Reshaping a nanobody interface against a Lacticaseibacillus hydrolase

The target was an alpha/beta hydrolase from Lacticaseibacillus, possibly a single domain of it.

Target sequence: MAQQLNLYYDDIHQLALDLYAPRGAAKAGIIMIHGGGWFRGDKRKEADWAKRLNDRDFFVIAPNYRENTAGHWPAPLVDMDRLWTWIQKRDLPFNKRAIAAVGGSAGGNMAVEMAIKYGIPAVSSVAF

Starting nanobody, 112 residues: EVQLVESGGGLVQAGGSLRLSCVASGIIDELILMAWYRQPPGNERDWVATILLEMTGYADSVKGRFTVSRDNAKNTLYLQMNSLEPEDTATYYCWDFVNVIWGQGTLVTVSS

Structure prediction before any mutation:
């Protein structure tokens, strides 16, 4: 149940992420992208879901991103590209061929866009 | 060792419906994170739908028409495909994301 909070993946925009490691060996990695309605644009409220995924042996990456509140698309997609690069370069304790993206509301849209770009599976659910 | 076998493919007229099944055998883990992909003739394999626990996600091209579901008692993943279009013609593959294994595929042909 190791946590690493507030790791910066983009210093220019001060974008941070949290890592939540399962107790045992991780089966796969999950990028858990917050949405406005459920998470209020802050990765800290995602801890309950991260724990539930950790209990099923998933490694969880919970990033912040520049929110598209003014309709300034595509800044959040650029942030996800930077996040993807950070994940690929960092030594993380799971099979990087096994990464999925999940999220609700705006985070769910981001997850689907990552599925299109990187070929990874995505979930878009109000439960997030 | 997990093995995945898809079934339920076939020829269907546009506007029709089809239900695909993916049965997992050699049980090691539950079917927690599974996905459907499809490969149209002469094209790359595209993501279609995902199920993670009780949560789902869909590619825009199938949203509202396709439904993924799971029956853990039968170790089976389903894809209900409604309002089929000729563009849905493809070989459909089940993917066990955790074990990184594909099924052999089941062909769906949608005629106009």
């Amino acid at each position: 149940m190791a946590q690493q909070l507030n790791l910066y993946y983009d210093d220019i925009h001060q974008l941070a992420l949290d890592l939540y490691a399962p107790r045992g060996a991780a089966k796969a990695g999950i990028i858990m992208i917050h949405g406005g309605g459920w998470f209020r644009g802050d990765k800290r409220k995602e801890a309950d879901w991260a724990k539930r995924l950790n209990d099923r042996d998933f490694f969880v990456i919970a990033p912040n991103y520049r929110e598209n509140t003014a309709g300034h698309w595509p800044a959040p997609l650029v942030d996800m590209d930077r996040l993807w690069t950070w994940i690929q370069k960092r030594d993380l304790p799971f099979n990087k061929r096994a990464i999925a993206a999940v999220g609700g509301s705006a985070g769910g849209n981001m997850a689907v866009e990552m599925a299109i770009k990187y070929g990874i599976p995505a979930v878009s659910s109000v439960a997030f | 060792e997990v093995q995945l076998v898809e079934s339920g493919g076939g020829l269907v007229q546009a506007g029709g419906s089809l239900r695909l099944s993916c049965v997992a055998s050699g049980i090691i883990d539950e079917l927690i994170l599974m996905a459907w992909y499809r490969q149209p003739p002469g094209n790359e394999r595209d993501w279609v739908a995902t199920i993670l626990l009780e949560m789902t996600g869909y590619a825009d091209s199938v949203k509202g028409r396709f439904t993924v579901s799971r029956d853990n008692a039968k170790n089976t993943l389903y894809l209900q495909m409604n309002s089929l279009e000729p563009e849905d013609t493809a070989t459909y593959y089940c993917w066990d994301f955790v074990n990184v294994i594909w099924g052999q595929g089941t062909l769906v042909t949608v005629s106009s």

Residues are numbered sequentially along each chain, without an antibody numbering scheme. Nothing was measured in a lab: structures and outcomes alike were computed.

The starting design lay across a largely hydrophobic surface of strands and loops. In CDR1, D29 and E30 formed salt bridges with target K27 and R56, while I32 and L33 met target F58. In CDR2, T50 and T56 hydrogen-bonded to the backbone of target A122 and S124. CDR3 placed F97 against target A28, A98, I99, A100 and P121. From the framework, W47 covered target V112, A115, P121 and A122, and Y37 hydrogen-bonded to the backbone of target G119. Each step altered the current lead, initially this design, and was compared with it.

1. The mutant carrying L33->F and V98->L was predicted to bind far less avidly than the current lead. Binder L33 in CDR1 and V98 in CDR3 had both touched target F58, with V98 also reaching K27. The variant had no reliable pose, so crowding by two larger side chains was only a possibility.

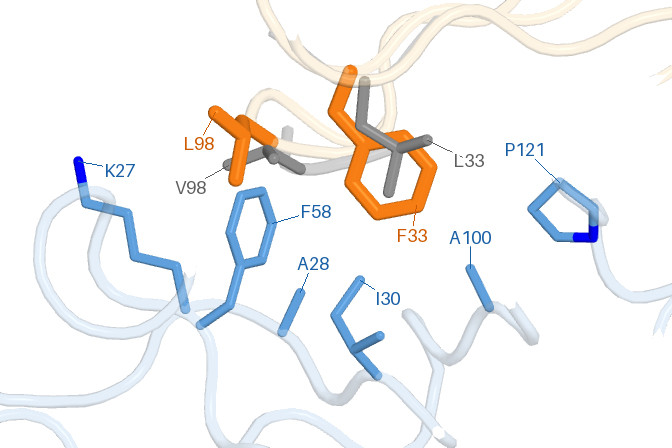
L33->F and V98->L near target K27, F58 and P121, with old side chains gray, new ones orange and target residues blue. These views use one predicted model apiece and draw its polar contacts as dashes; a bond that most other predictions lack is treated as absent in the text.

2. Next came L33->M, L52->D and F97->Y, which together badly hurt predicted binding. Binder L33 and CDR2's L52 had rested against target F58, and F97 against the patch around target A100. No convincing complex emerged. A carboxylate or hydroxyl may have been costly on these nonpolar surfaces, but the effects could not be separated.

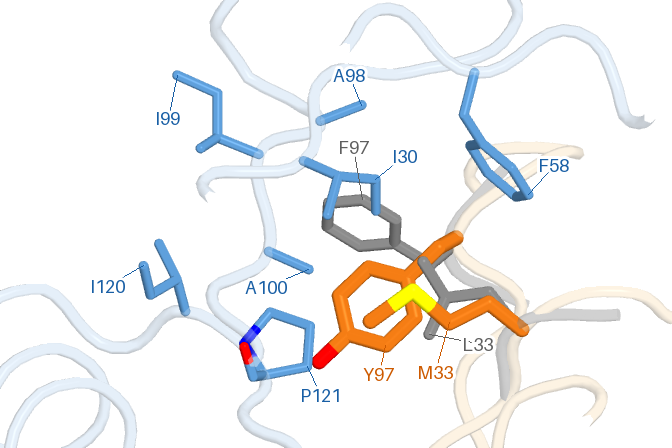
F97->Y and L33->M laid onto the earlier pose, near target F58, A100 and P121.

3. For L33->F, G57->T and F97->L, the affinity prediction pointed up, and this variant became the current lead. Where binder L33 had met only target F58, F33 also reached I30, A100, P121 and V123. The smaller L97 kept target A28, A98 and I99 but gave up A100 and P121, suggesting that one ring had taken over space from another. In CDR2, G57 had hardly engaged; T57 lay against target A122, V123 and S124 and hydrogen-bonded to the S124 backbone, while binder T56 lost its bond there. The credit belonged to the set.

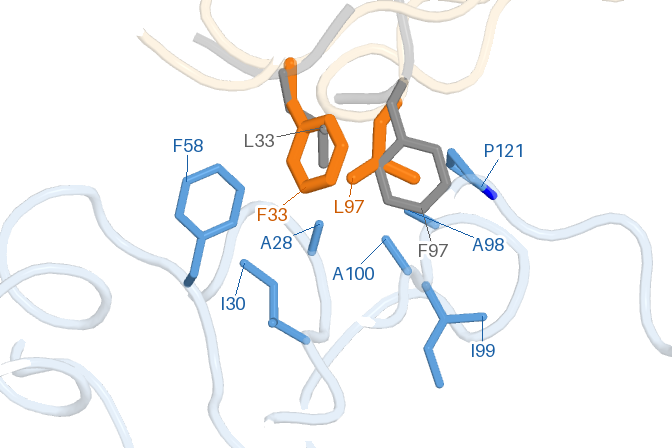
F97->L and L33->F near target I30, F58, I99, A100 and P121.

4. Predicted affinity for the V98->L variant went up, and the substitution was carried forward. Binder V98 had touched target K27 and F58, whereas L98 touched only F58, so the contacts did not explain the gain. F33 and L98 had fared badly together in step 1, so their value evidently depended on position 57, position 97 or both.

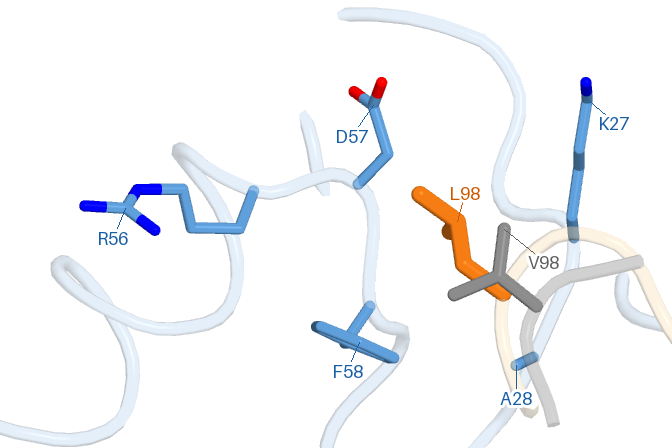
V98->L near target K27, R56 and F58.

5. With F33->D, T50->V and L98->I, the modelled complex weakened greatly and had no dependable pose. Binder F33 had covered the hydrophobic center, T50 had hydrogen-bonded to target A122, and L98 had met target F58. Charging the center and removing the threonine hydroxyl were both plausible costs.

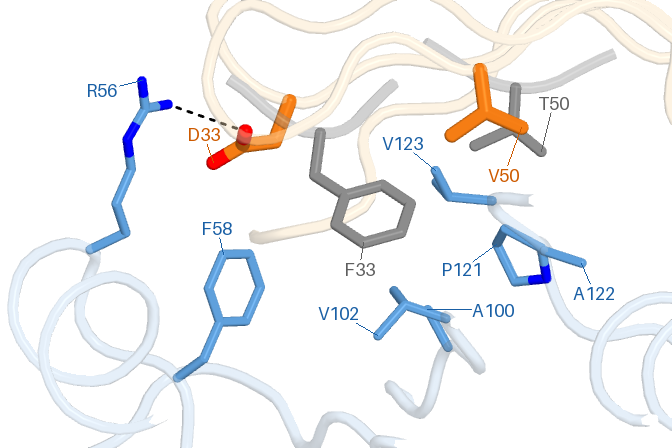
F33->D and T50->V near target F58, P121, A122 and V123.

6. The I32->L and L52->F mutant was expected to bind more avidly, and it became the current lead. Binder I32 had by now touched only target R56; L32 added F58. Binder L52 had touched only target V123; F52 added target L53 and F58. Fuller burial around F58 probably helped, although binder M55 lost contact with target W49 and neither substitution was tried alone.

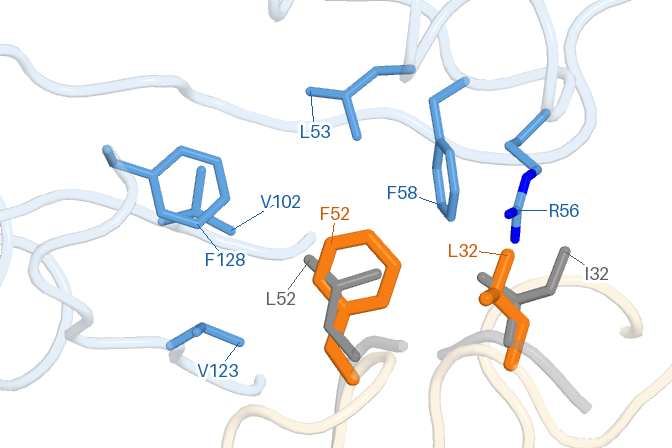
L52->F and I32->L near target L53, R56, F58 and V123.

7. Then came T57->E, which severely hurt predicted binding. Binder E57 kept threonine's contacts with target A122 and V123 and its bond to the S124 backbone, and even reached V112. However, binder F33 and F52 both lost target V123, with F52 moving toward target I30 and V102. A charge among nonpolar groups, along with this rearrangement, may have outweighed the extra contact.

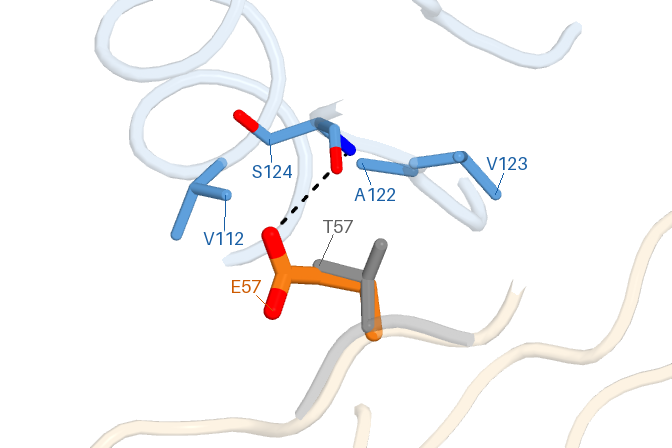
T57->E near target V112, A122, V123 and S124.

8. For F33->L and T50->R, the affinity prediction pointed sharply down, with no trustworthy pose. Binder F33 had spanned target F58, A100, P121 and V123, and T50 had sat against target P121 through V123. Leucine offered less surface, and a long, charged arginine probably fitted poorly in threonine's place.

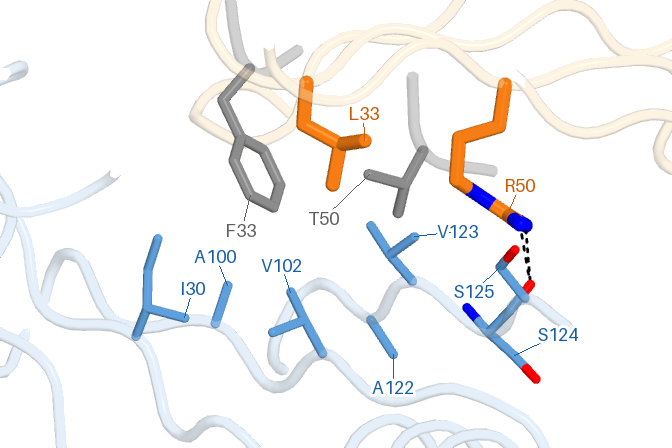
F33->L and T50->R near target A100, A122 and V123.

9. Predicted affinity for the L97->R variant fell steeply, and the binder no longer settled into a clear position. Its L97 had nestled against target A28, A98 and I99. These side chains could not compensate a buried charge, which likely explained the loss.

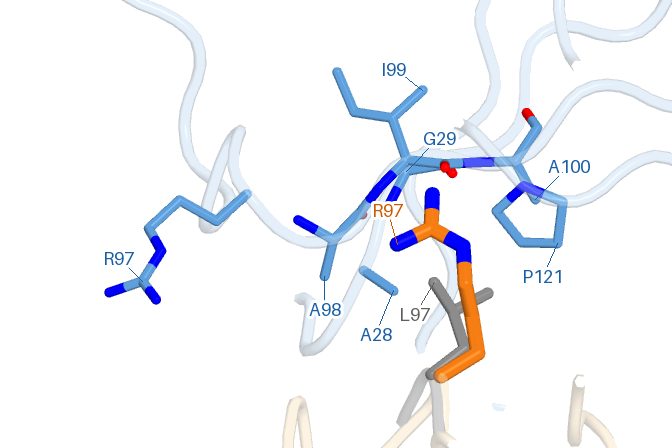
L97->R laid onto the earlier pose, near target A28, A98 and I99.

10. Owing to F52->E, the computed complex became much weaker, again without a reliable pose. The binder's ring had touched target L53, F58 and V123. Glutamate presumably gave up that hydrophobic contact while having to shed its water, with little in return.

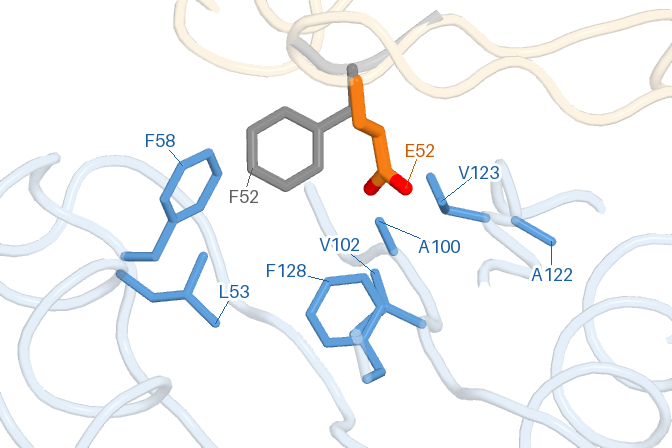
F52->E laid onto the earlier pose, near target L53, F58 and V123.

11. The mutant combining L97->F, N99->D and V100->R was predicted to bind far less avidly. In CDR3, L97 had occupied its nonpolar patch, N99 had made no consistent contact, and V100 had touched target A98. The restored ring might have competed with binder F33, or the new arginine been repelled by target R97, but no credible pose was available to tell.

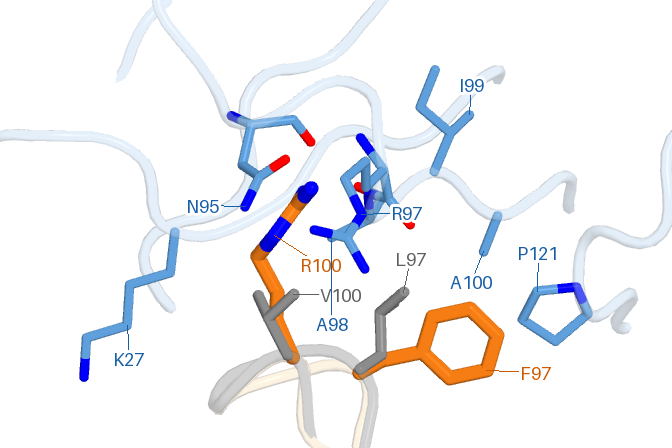
L97->F and V100->R laid onto the earlier pose, near target R97, A98, I99 and P121.

12. The next substitution, L32->R, left predicted binding about the same and was not kept. Binder L32 had leaned on target R56 and F58; R32 instead brought a positive charge close to R56. That this cost so little suggested a forgiving position at the rim, where water could screen the charges.

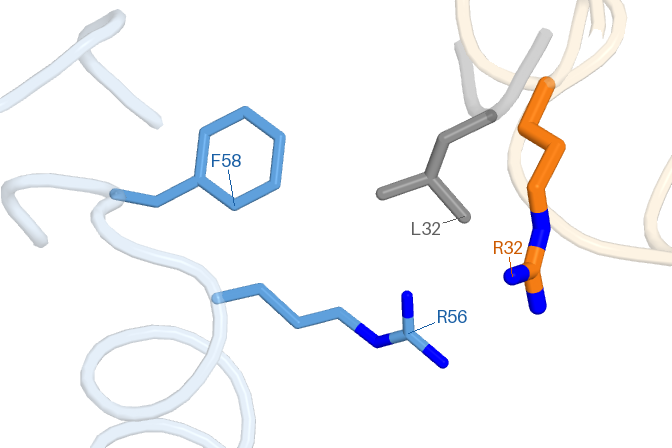
L32->R near target R56 and F58.

13. For F33->D alone, the affinity prediction pointed far down. Binder D33 formed a salt bridge with target R56 and still touched F58, but lost the ring's contacts with target A100, P121 and V123. Binder E30 also lost its own bridge to R56. The variant had apparently traded one ion pair for another while uncovering the hydrophobic center.

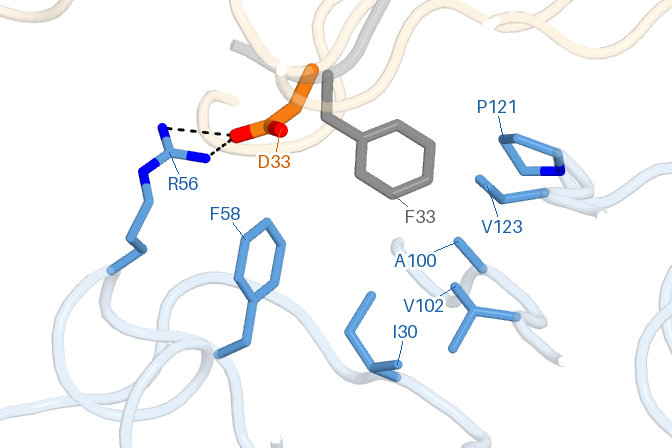
F33->D near target R56, F58, A100, P121 and V123.

14. Predicted affinity for the L32->E, F33->W and L97->M variant dropped heavily, leaving no convincing pose. Binder L32 had met target R56 and F58, F33 the center, and L97 the patch around target I99. Glutamate might have suited R56, and tryptophan might have overfilled the center, but neither idea was tested separately.

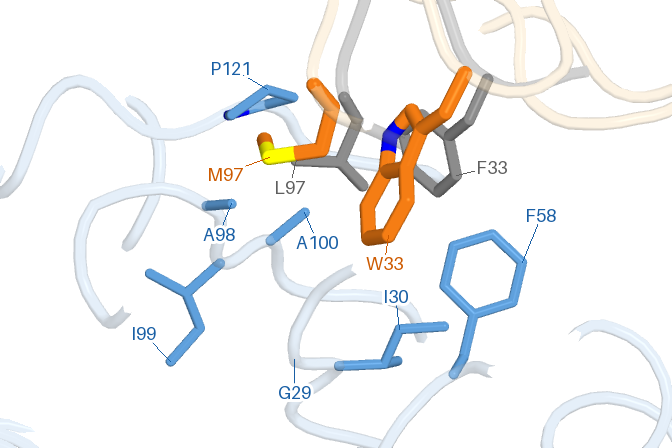
F33->W and L97->M near target F58, I99, A100 and P121.

15. With L32->I, F52->L and T57->G, all returns to starting residues, the modelled complex weakened. Binder I32 only grazed target R56 and F58, and L52 kept F58 and V123 but lost target L53. Binder G57 gave up threonine's packing and hydrogen bond. Binder T56 formed backbone bonds with target S124 and S125, but these apparently did not make up for the looser packing.

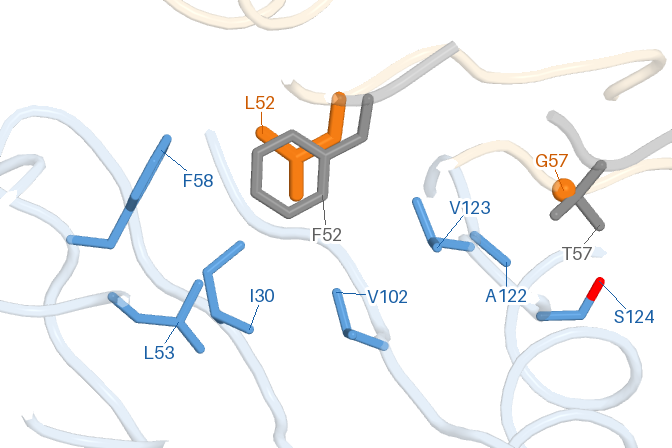
F52->L and T57->G near target L53, F58, V123 and S124.

16. The L98->I mutant was expected to bind about as well as the current lead, which stayed in place. Binder L98 now touched both target K27 and F58, and I98 did the same. Either isomer seemed adequate, and added contacts elsewhere brought no clear benefit.

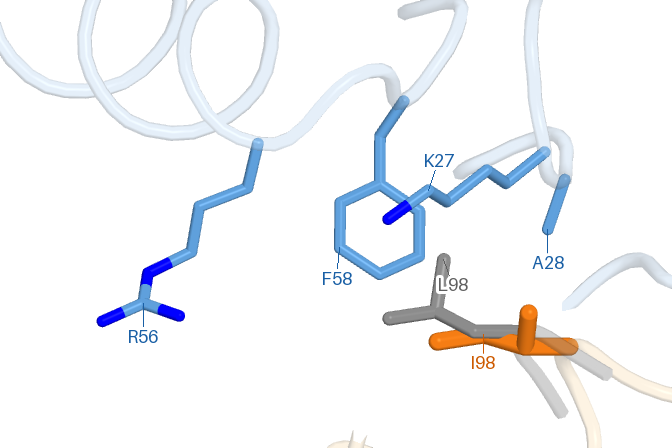
L98->I near target K27 and F58.

17. Then came F52->R and L53->Y, which greatly hurt predicted binding and gave no dependable pose. Binder F52 had covered target L53, F58 and V123, while the binder's own L53 had only brushed target R56. Given step 10, a charge at position 52 was the likelier cause, though tyrosine could have contributed.

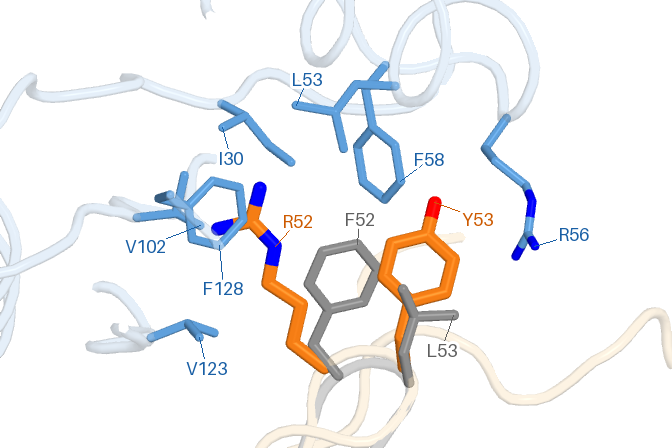
F52->R and L53->Y laid onto the earlier pose, near target L53, R56, F58 and V123.

18. For L32->S and T50->K, the affinity prediction pointed steeply down, with no clear pose. Binder L32 had met target R56 and F58, and T50 had lain along target P121 through V123, bonding to A122. Since position 32 had tolerated arginine, suspicion fell mainly on the bulky, charged lysine.

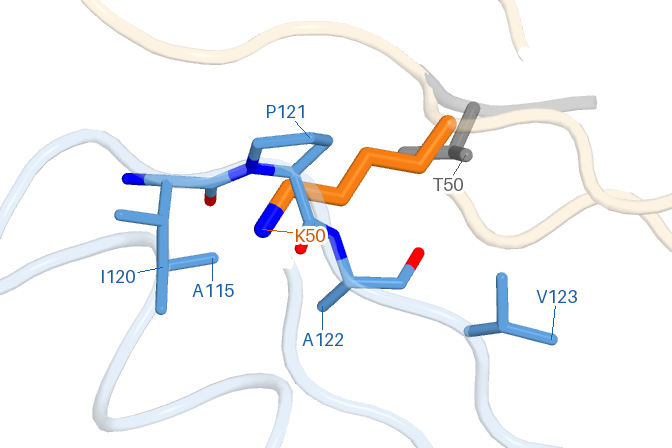
T50->K laid onto the earlier pose, near target P121, A122 and V123.

19. Predicted affinity for the M55->L and T56->Q variant went down. In CDR2, M55 had reached target V123, S125 and F128, whereas L55 missed F128. Binder T56 had skimmed target S124, and Q56 found no regular partner. Binder E30 also lost its salt bridge with target R56. Methionine's reach may have mattered, but it was not isolated.

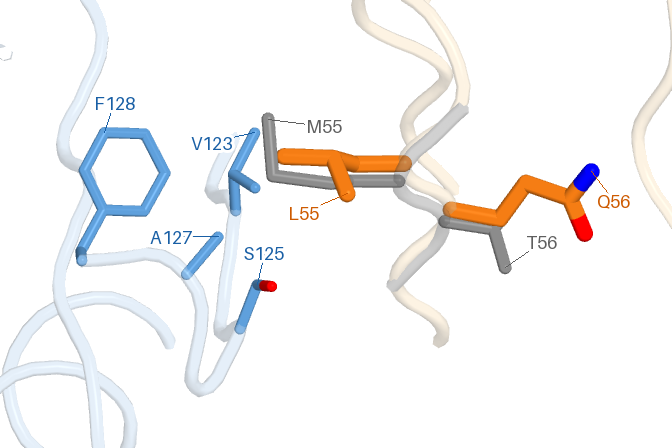
M55->L and T56->Q near target V123, S125 and F128.

The best design overall came from step 6 and carried I32->L, L33->F, L52->F, G57->T, F97->L and V98->L. It was predicted to bind far better than the start, with a confidently modelled interface.

Final sequence: EVQLVESGGGLVQAGGSLRLSCVASGIIDELLFMAWYRQPPGNERDWVATIFLEMTTYADSVKGRFTVSRDNAKNTLYLQMNSLEPEDTATYYCWDLLNVIWGQGTLVTVSS

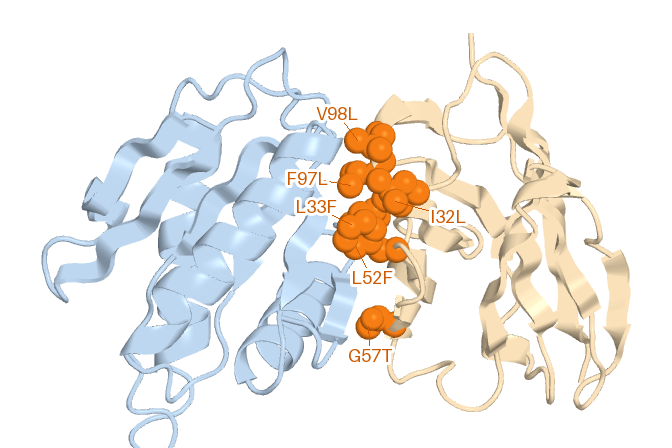
The final complex, with the target pale blue, the binder pale orange and side chains that differ from the start as orange spheres.

The predictions favored hydrophobic coverage of target F58, A100, P121 and V123, with phenylalanines at binder positions 33 and 52. Beside these they favored leucine at 97, against target A28, A98 and I99, and leucine or isoleucine at 98. Threonines at binder positions 50 and 57 suited the target strand, combining compact packing with hydrogen bonds to its backbone. The best design also kept binder Y37, W47 and E30, which were never varied, and M55, which reached target F128. Binder position 32 appeared more permissive. Above all, the predictions argued against charge at binder positions 33, 52, 57 and 97, and probably 50, even where it offered a new salt bridge or an extra contact.